# Reading a Nanobody Interface on a STAS-like Domain

## The starting design and how it sits

The target is a STAS-like domain-containing protein from Gammaproteobacteria, and the binder is a nanobody, a single antibody domain that reaches its target mainly through three loops, CDR1 to CDR3. Every structure and every binding effect described here is computed by a structure prediction model, not measured, so whether any of these designs really binds is unknown. Residues are numbered straight along each chain as shown, not by an antibody scheme.

Target sequence: MNTIKVFELSGKNAVSIQGGRKLHEKIKDDLLAGRSVELDFEGVKIFASPFFNSSIGVFIKDIPIQTLMQRLEVKNLEQNGKELLNHVIDNAIRYYKSEGSIKNAFDEDPSEH

Starting binder sequence: QVQLQESGGGLVQPGGSLRLSCAASGTTEDLYLLGWYRQAPGKERELVASINTRGETFYAESVEGRFTISRDNVKNTLYLQMNSLKPEDTAMYYCRDKFLESWGQGTQVTVSS

Predicted complex (target, then binder):
């Protein structure tokens, strides 16, 4: 299992889209291949939705939530960070599930009514 | 903080049934990614079943058709009904919300002829 020290990427403030994208690029190949990843938030103190959405939330577009539940572990994340991450993931599920449902509904021949 | 406590494990014969319970010590309204996991000796923990706040469920292929996850929002309790148990189901079973909870002690299920 590959462990990523998030502090080494973001410092104490895990808040920016750019920081989140750097983390995403670090872990995406492992998660897409079904390998386990652990994120260590030791030393990270400030969290914001743009970071979590660009690092983790965007995976919902490409992989089932069960893959994140199975393969992504998080440690040393403070309670407010855990709560924020959980909300970000739930919102991403709703967003990308809705987008997928719309596409599936339009895969049929639209010329037939 | 929400704490989850597993119970209901035991020793059963192949083909038998058990019902695992997971009691929450606080509100479960922030528990969007509830699941049951198991870990057999010498193996990684694996996601067995999950349920979201809308009642949508997922099952690992190895247990589909035999296990049923459910939640009771009034009692703040997660259940795993395990039927047609096999020796391969022998493991420590854990309930967990993916990003809000650390791992608990678990409840042992042993299926032995």
């Amino acid at each position: 299992m590959n462990t990523i020290k998030v502090f080494e990427l973001s410092g104490k403030n895990a808040v920016s889209i750019q920081g989140g994208r750097k983390l995403h690029e670090k872990i995406k190949d492992d998660l897409l291949a079904g390998r386990s990843v652990e994120l260590d938030f030791e030393g990270v103190k400030i969290f914001a939705s743009p970071f979590f959405n660009s690092s983790i939330g965007v995976f919902i577009k490409d992989i089932p939530i069960q893959t994140l539940m199975q393969r992504l572990e998080v440690k040393n994340l403070e309670q407010n960070g855990k709560e924020l991450l959980n909300h970000v993931i739930d919102n991403a599920i709703r967003y990308y599930k809705s987008e997928g449902s719309i596409k599936n509904a339009f895969d049929e021949d639209p010329s037939e009514h | 903080q929400v704490q989850l406590q597993e119970s209901g494990g035991g020793l059963v014969q192949p083909g038998g049934s058990l019902r695992l319970s997971c009691a929450a010590s606080g509100t479960t309204e922030d528990l969007y990614l509830l699941g049951w996991y198991r870990q057999a000796p010498g193996k990684e923990r694996e996601l067995v079943a999950s349920i979201n706040t809308r009642g949508e469920t997922f099952y690992a292929e190895s247990v589909e058709g035999r296990f049923t996850i459910s939640r009771d929002n009034v009692k703040n309790t997660l259940y795993l009904q395990m039927n047609s148990l096999k020796p391969e189901d022998t493991a420590m079973y854990y309930c967990r919300d993916k990003f809000l909870e650390s791992w608990g002690q678990g409840t042992q299920v042993t299926v032995s002829s």

The nanobody sits on two target helices and the strand and loop between them. At the center is a greasy patch: the binder's Leu33 (CDR1) packs against the target's Ile65, Met69 and Ile89, while its Phe99 (CDR3) packs against Val74, Leu85 and Ile89. Nearby, Lys98 pairs with the target's Glu73 and hydrogen-bonds to the backbone of Met69 and Leu72. Around the edge, the binder's Glu44 pairs with Arg71, Glu56 with Lys97, and Arg96 with Glu73. Phe58 (CDR2) rests on Gln66.

This design is the first parent sequence. A swap enters the parent sequence only where the text says so.

## CDR3 and the center of CDR1

The G35S + D97V + L100D mutant is built from the parent sequence. Toward the target, it is predicted to be neither stronger nor weaker, and the parent sequence stays. Asp97 gives up its hydrogen bond to the target's Asn86, and Val97 touches nothing steadily. Asp100, where Leu100 had no steady contact, now pairs with Lys82. The new salt bridge perhaps offsets the lost hydrogen bond, though the swaps are not separated.

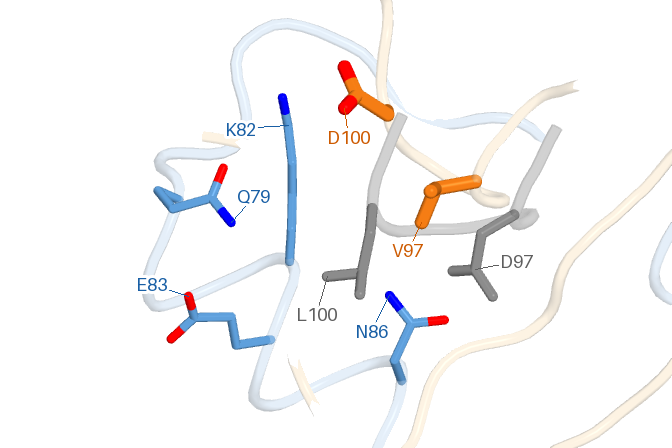
L100D + D97V beside the target's Lys82 and Asn86, with old side chains gray, new ones orange and target residues blue. The close-ups each come from a single predicted structure, whose polar contacts are dashed; only those that persist from model to model count as bonds in the text.

F99D is evaluated for its effect on binding to the target, and the predicted call is strongly unfavorable. The parent sequence is kept. Phe99 packs on the target's Val74, Leu85 and Ile89; with Asp99, the model cannot settle on a placement for the binder. A likely reason is that a negative charge is poorly suited to a greasy surface.

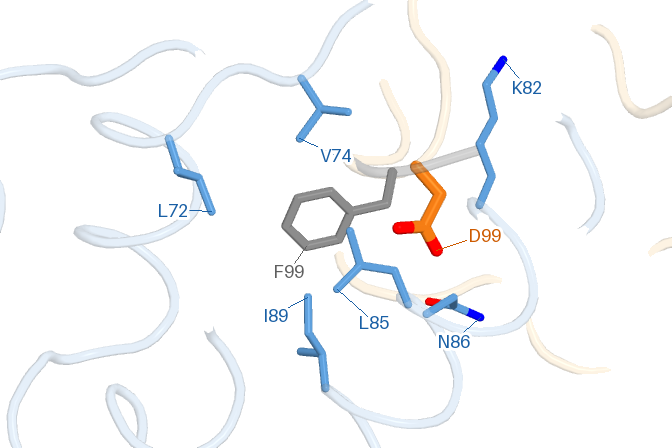
F99D beside the target's Val74, Leu85 and Ile89.

For the L33V mutant, we'd expect binding to be far weaker than the parent sequence's, which therefore stands. Leu33 lies against Ile65, Met69 and Ile89 of the target. Valine is also hydrophobic, yet the predicted complex loses its definition. Valine's smaller side chain may simply fill less of the space between these residues.

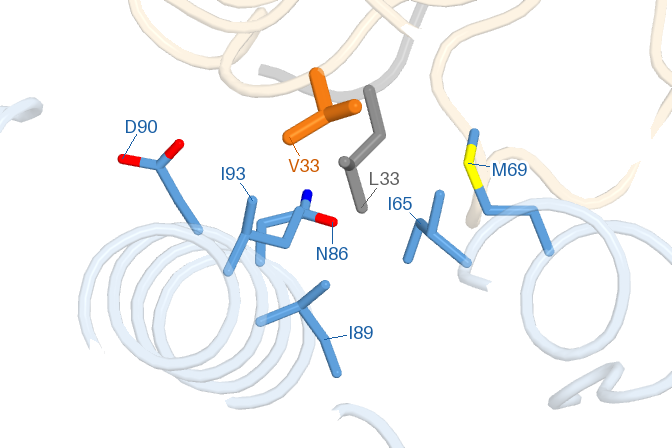
L33V beside the target's Ile65, Met69 and Ile89.

Logged: L33D + T53L + F99K. Predicted affinity for the target: much worsened, with no change to the parent sequence. Two swaps put charge where Leu33 and Phe99 pack on hydrophobic target residues, while Thr53 only grazes Arg94. The binder no longer has a dependable position. Charge in the greasy center is a plausible cause, but the mutant cannot show which swap matters most.

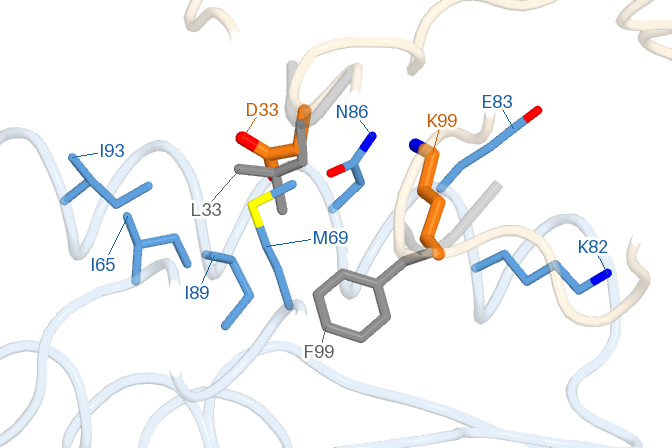
L33D + F99K, laid onto the earlier design's pose, beside the target's Ile65, Met69, Lys82 and Ile89.

The F99H mutant is built from the parent sequence. Toward the target, it is predicted to be much the weaker binder, and it is set aside. Histidine keeps a ring at position 99, but the packing on Val74, Leu85 and Ile89 is not reliably replaced. This suggests that a ring alone is not enough here, perhaps because histidine's is more polar than phenylalanine's.

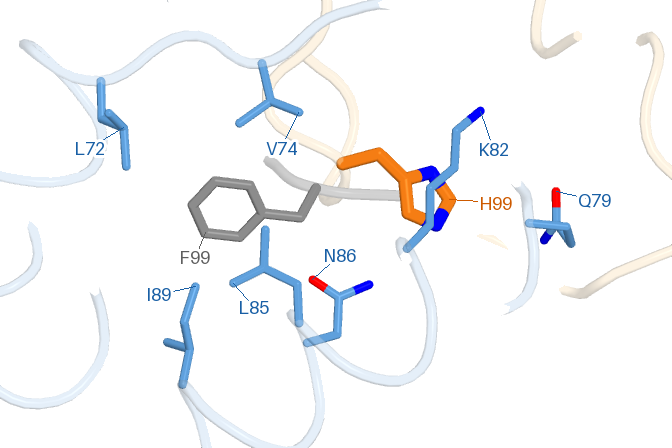
F99H beside the target's Val74, Leu85 and Ile89.

F99I is evaluated for its effect on binding to the target, and the predicted call is neutral. The parent sequence keeps Phe99. Ile99 gives up the old packing partners and lies against the target's Lys82 and Asn86 instead. The likely lesson is that a hydrophobic side chain can be accommodated here even without a ring.

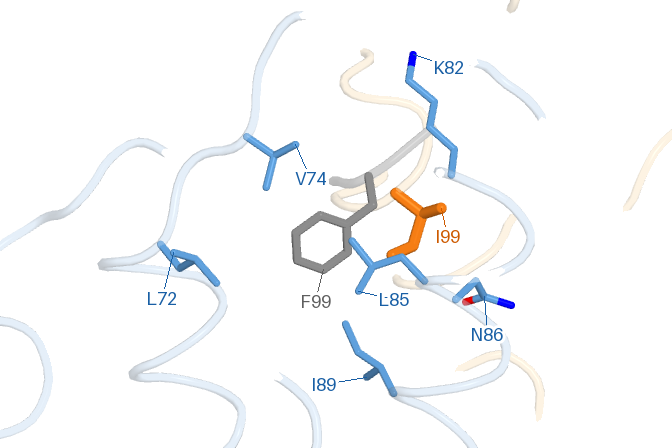
F99I beside the target's Lys82, Leu85 and Asn86.

For the F99R mutant, we'd expect binding to be far weaker than the parent sequence's, so Phe99 remains. The packing on Val74, Leu85 and Ile89 gives way to an uncertain arrangement. Arginine is long enough to reach widely, but its positive charge probably sits badly among hydrophobic residues, with the target's Lys82 also close by.

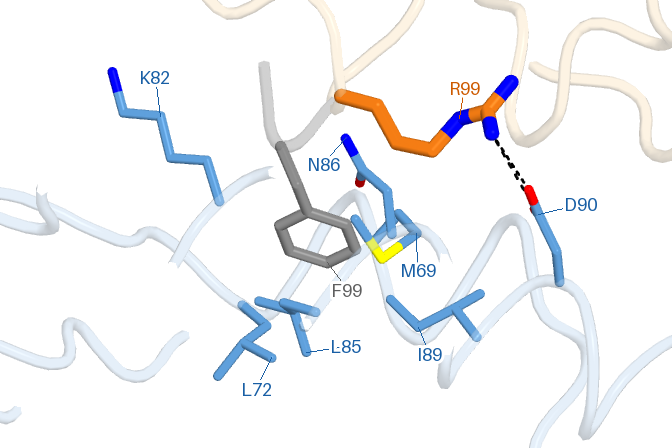
F99R beside the target's Leu72, Lys82, Leu85 and Ile89.

## CDR2 and the greasy center

Logged: F58Y. Predicted affinity for the target: improved, so Tyr58 enters the parent sequence. The swap adds a hydroxyl to a CDR2 ring, which packs on the target's Gln66 both before and after. The listed contacts are the same, so they do not explain the gain.

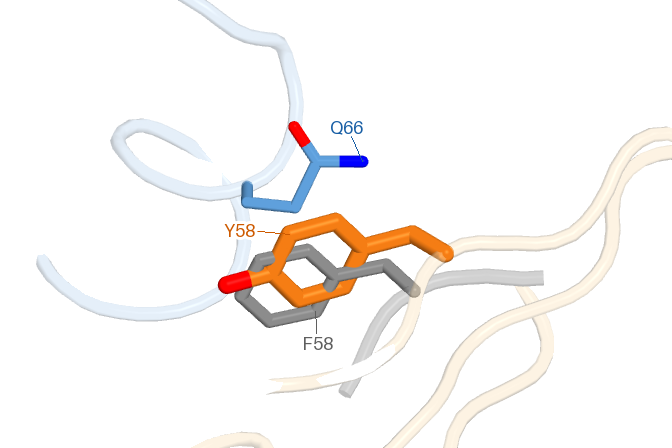
F58Y beside the target's Gln66.

The F99L mutant is built from this new parent sequence. Toward the target, it is predicted to be the weaker binder, and Phe99 stays. Phe99 packs on Leu72, Leu85 and Ile89; Leu99 keeps Leu85 but otherwise turns to Lys82 and Asn86. The whole pose shifts, bringing the binder's Glu101 onto Lys75 and the backbone of Asn76, while Tyr32 leaves His87. The loss of hydrophobic partners may outweigh the polar contacts gained.

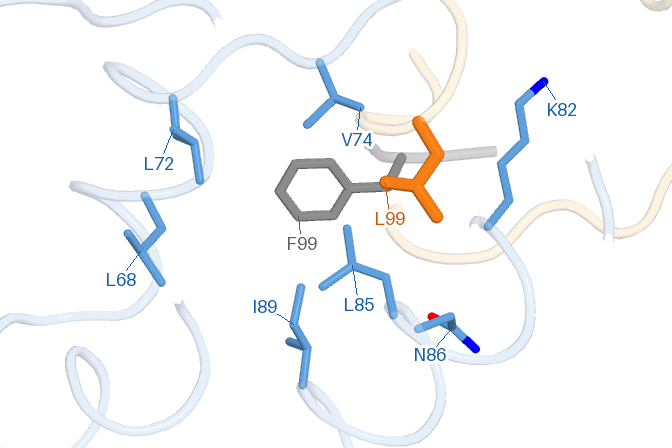
F99L beside the target's Leu72, Lys82, Leu85, Asn86 and Ile89.

L34D is evaluated for its effect on binding to the target, and the predicted call is strongly unfavorable. The parent sequence is unchanged. Leu34 makes only slight contact with the target's Met69, so lost contact hardly explains the collapse in confidence. A charge here may instead disturb the binder's own hydrophobic packing, although the contacts do not show this.

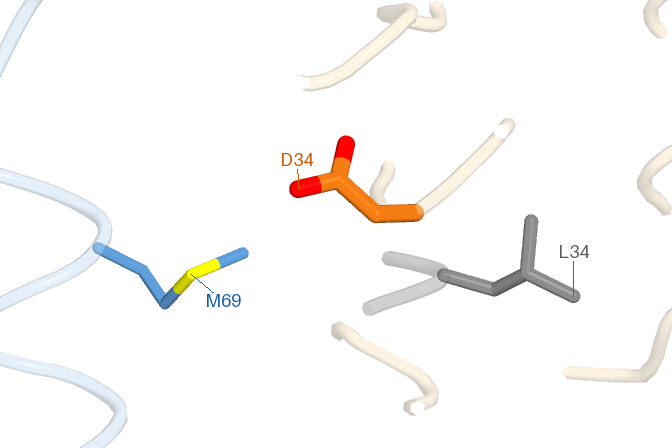
L34D beside the target's Met69.

For the L33F + Y58F + K98W mutant, we'd expect binding to be stronger than the parent sequence's, and all these swaps are carried forward. Phe33 packs on Met69, Asn86 and Ile89. Trp98 gives up Lys98's salt bridge with Glu73 but spreads over Ile65, Leu68, Met69, Leu72 and Ile89. Phe58 packs on Ile65 and Gln66, and its backbone hydrogen-bonds to Gln66. The pose shifts again, and Glu101 reaches Lys75 and the backbone of Asn76. Larger aromatic surface over a hydrophobic patch is a reasonable explanation, but the gain belongs to the group, not to any one swap.

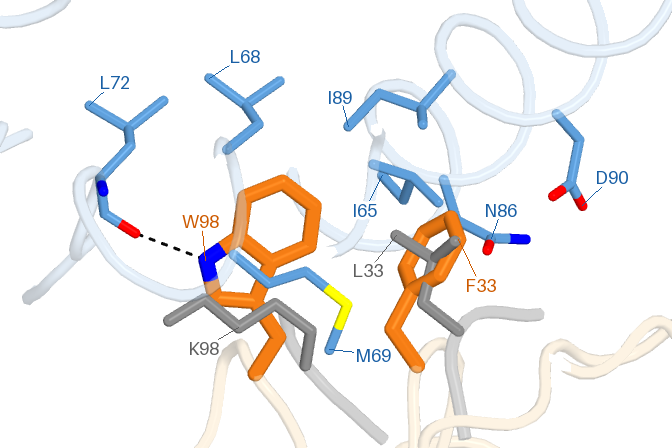
L33F + K98W beside the target's Ile65, Leu68, Met69, Leu72 and Ile89.

## The charged and polar rim

Logged: R54N + Y59F + R96Y. Predicted affinity for the target: much worsened, and the parent sequence stands. Arg54 lies along the target's Arg94 despite their like charges, Tyr59 brushes Gln66, and Arg96 pairs with Glu73. None of the replacements has a trustworthy position. Loss of the Arg96 salt bridge may contribute, but the swaps were never tried apart.

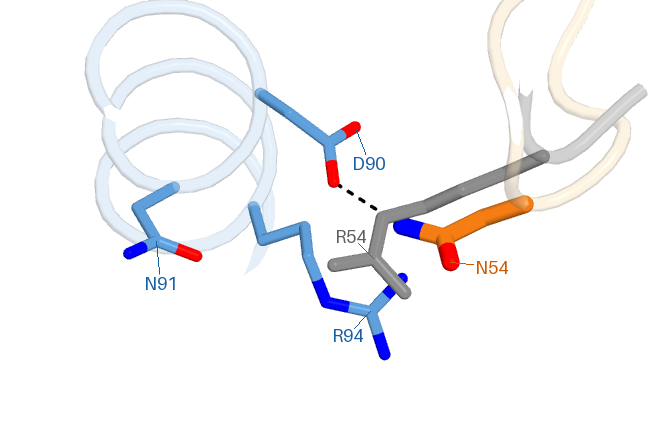
R54N beside the target's Asp90, Asn91 and Arg94.

The D30Q + Y32D + F33V mutant is built from the parent sequence. Toward the target, it is predicted to be much the weaker binder, and none of its swaps is kept. Asp30 and Tyr32 both hydrogen-bond to the target's Gln79, Tyr32 also packs on Glu83 and Asn86, and Phe33 covers Met69, Asn86 and Ile89. The new complex is poorly defined. One possible factor is Asp32, which would place a negative charge near Glu83.

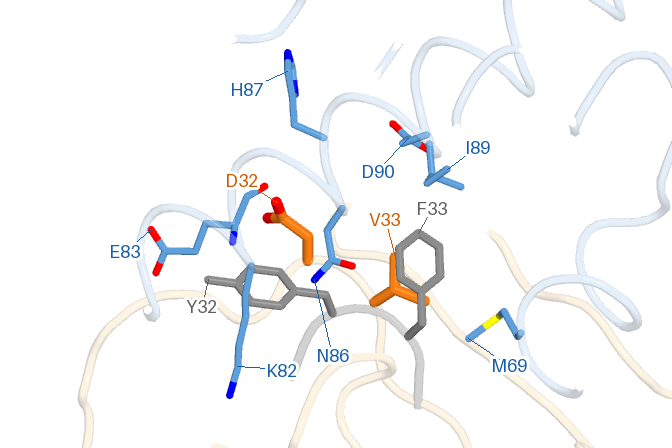
Y32D + F33V beside the target's Met69, Glu83, Asn86 and Ile89.

E56Y is evaluated for its effect on binding to the target, and the predicted call is neutral. Glu56 stays in the parent sequence. In this pose it only skims Ile93 and Lys97, and Tyr56 touches Arg94 and Lys97 just as lightly. With so little contact on either side of the swap, a small effect is unsurprising.

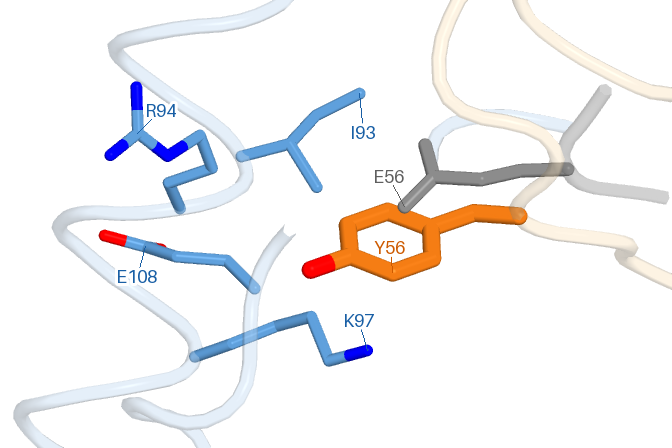
E56Y beside the target's Ile93, Arg94 and Lys97.

## CDR3 again, and the floor of CDR2

For the F99L mutant, now built alongside Phe33 and Trp98, we'd expect binding to be far stronger than the parent sequence's. Leu99 joins the parent sequence. Phe99 had packed on Lys82, Leu85 and Asn86; Leu99 packs on Val74, Lys82 and Leu85, and its backbone hydrogen-bonds to Lys82. Elsewhere, Phe33 gains Ile65 and Tyr37 bonds to the backbone of Met69, while Trp98 loses its bond to the backbone of Leu72. Leucine's compact hydrophobic side chain may suit these new surroundings better than phenylalanine's.

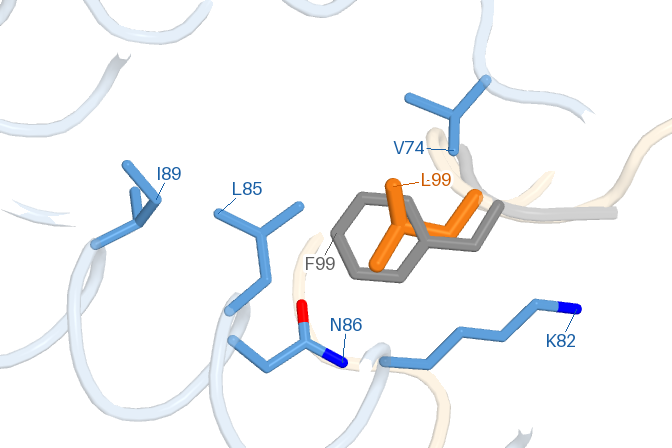
F99L beside the target's Val74, Lys82 and Leu85.

Logged: S50N. Predicted affinity for the target: much worsened, so Ser50 remains. Ser50 packs on the target's Met69 and hydrogen-bonds to Gln66; Asn50 keeps the first contact and loses the second. Glu44 also loses its salt bridge with Arg71, and Tyr37 its bond to the backbone of Met69. Asparagine is polar too, so its greater size may be the problem.

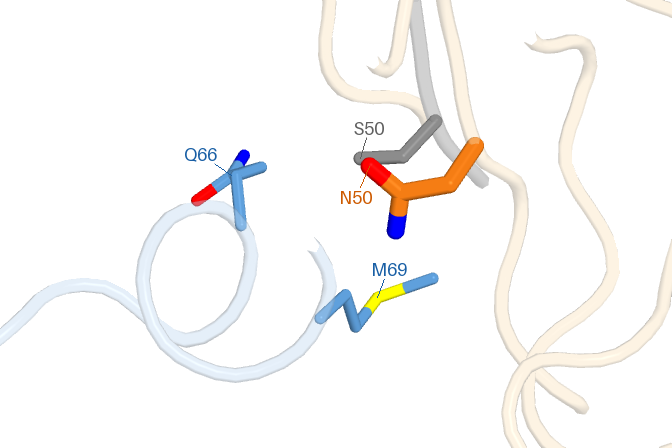
S50N beside the target's Gln66 and Met69.

The F58R mutant is built from the parent sequence. Toward the target, it is predicted to be neither stronger nor weaker, and Phe58 stays. Arg58 still packs on Gln66, as Phe58 does. Arginine's long side chain can probably cover a polar neighbor about as well as the ring can.

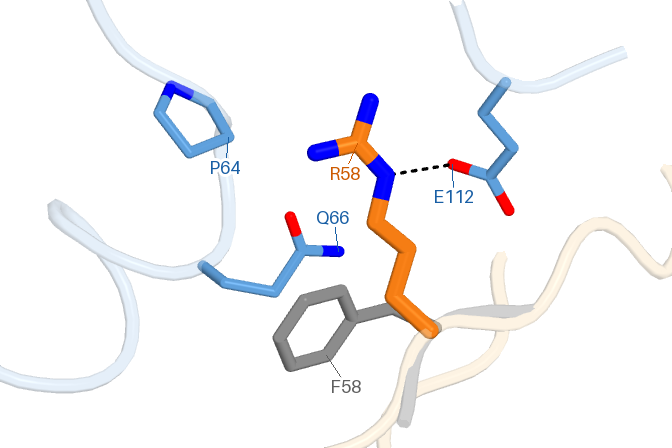
F58R beside the target's Pro64, Gln66 and Glu112.

The last parent sequence is the overall best, predicted to bind far more strongly than the starting design. It differs from the start by L33F + K98W + F99L, with position 58 back to phenylalanine.

Final binder sequence: QVQLQESGGGLVQPGGSLRLSCAASGTTEDLYFLGWYRQAPGKERELVASINTRGETFYAESVEGRFTISRDNVKNTLYLQMNSLKPEDTAMYYCRDWLLESWGQGTQVTVSS

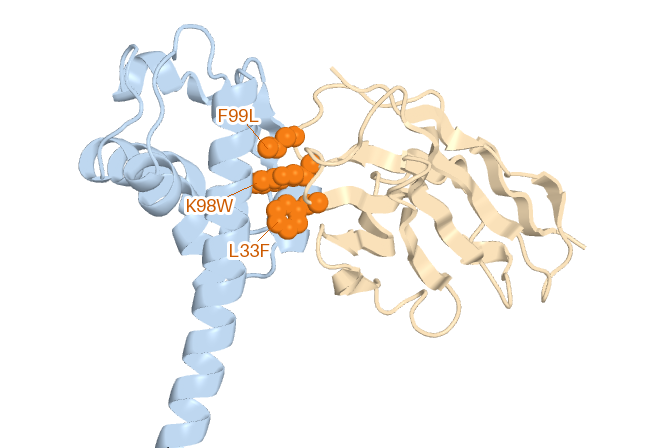
The whole final complex, with the target pale blue, the binder pale orange, and the side chains that differ from the start shown as orange spheres.

## What this target wants from a binder

The predictions favor a binder that covers the target's greasy center with well-fitted hydrophobic side chains. In the final design, Phe33 packs on Ile65, Met69, Ile89 and Ile93, and Trp98 on Ile65, Leu68, Met69, Leu85 and Ile89. Position 33 seems to need bulk: valine fares far worse alone, and again in company. The benefit of Phe33 and Trp98 is less certain in detail, because they arrived together with Y58F.

Position 99 wants a hydrophobic side chain. Aspartate, histidine and arginine each fare far worse there, as does lysine in a combined mutant. Which hydrophobic residue is best depends on the neighbors: leucine is predicted to weaken one parent sequence and greatly strengthen another. A swap that fails once can merit another trial after its surroundings change.

At position 50, the predictions favor small, polar serine over asparagine. Position 58 is more forgiving, since phenylalanine, tyrosine and arginine all rest on Gln66. Position 34 should stay free of negative charge, even though it hardly touches the target.

Around the rim, charges opposite to the target's make sensible partners: Glu44 with Arg71, Glu56 with Lys97, and Arg54 with Asp90. Not every such pair is essential, as the neutral E56Y result suggests. The roles of Asp30, Tyr32, Arg54 and Arg96 remain open, because their swaps were tried only in groups. Above all, the predictions advise against placing charge in the greasy center or trimming the side chains that fill it.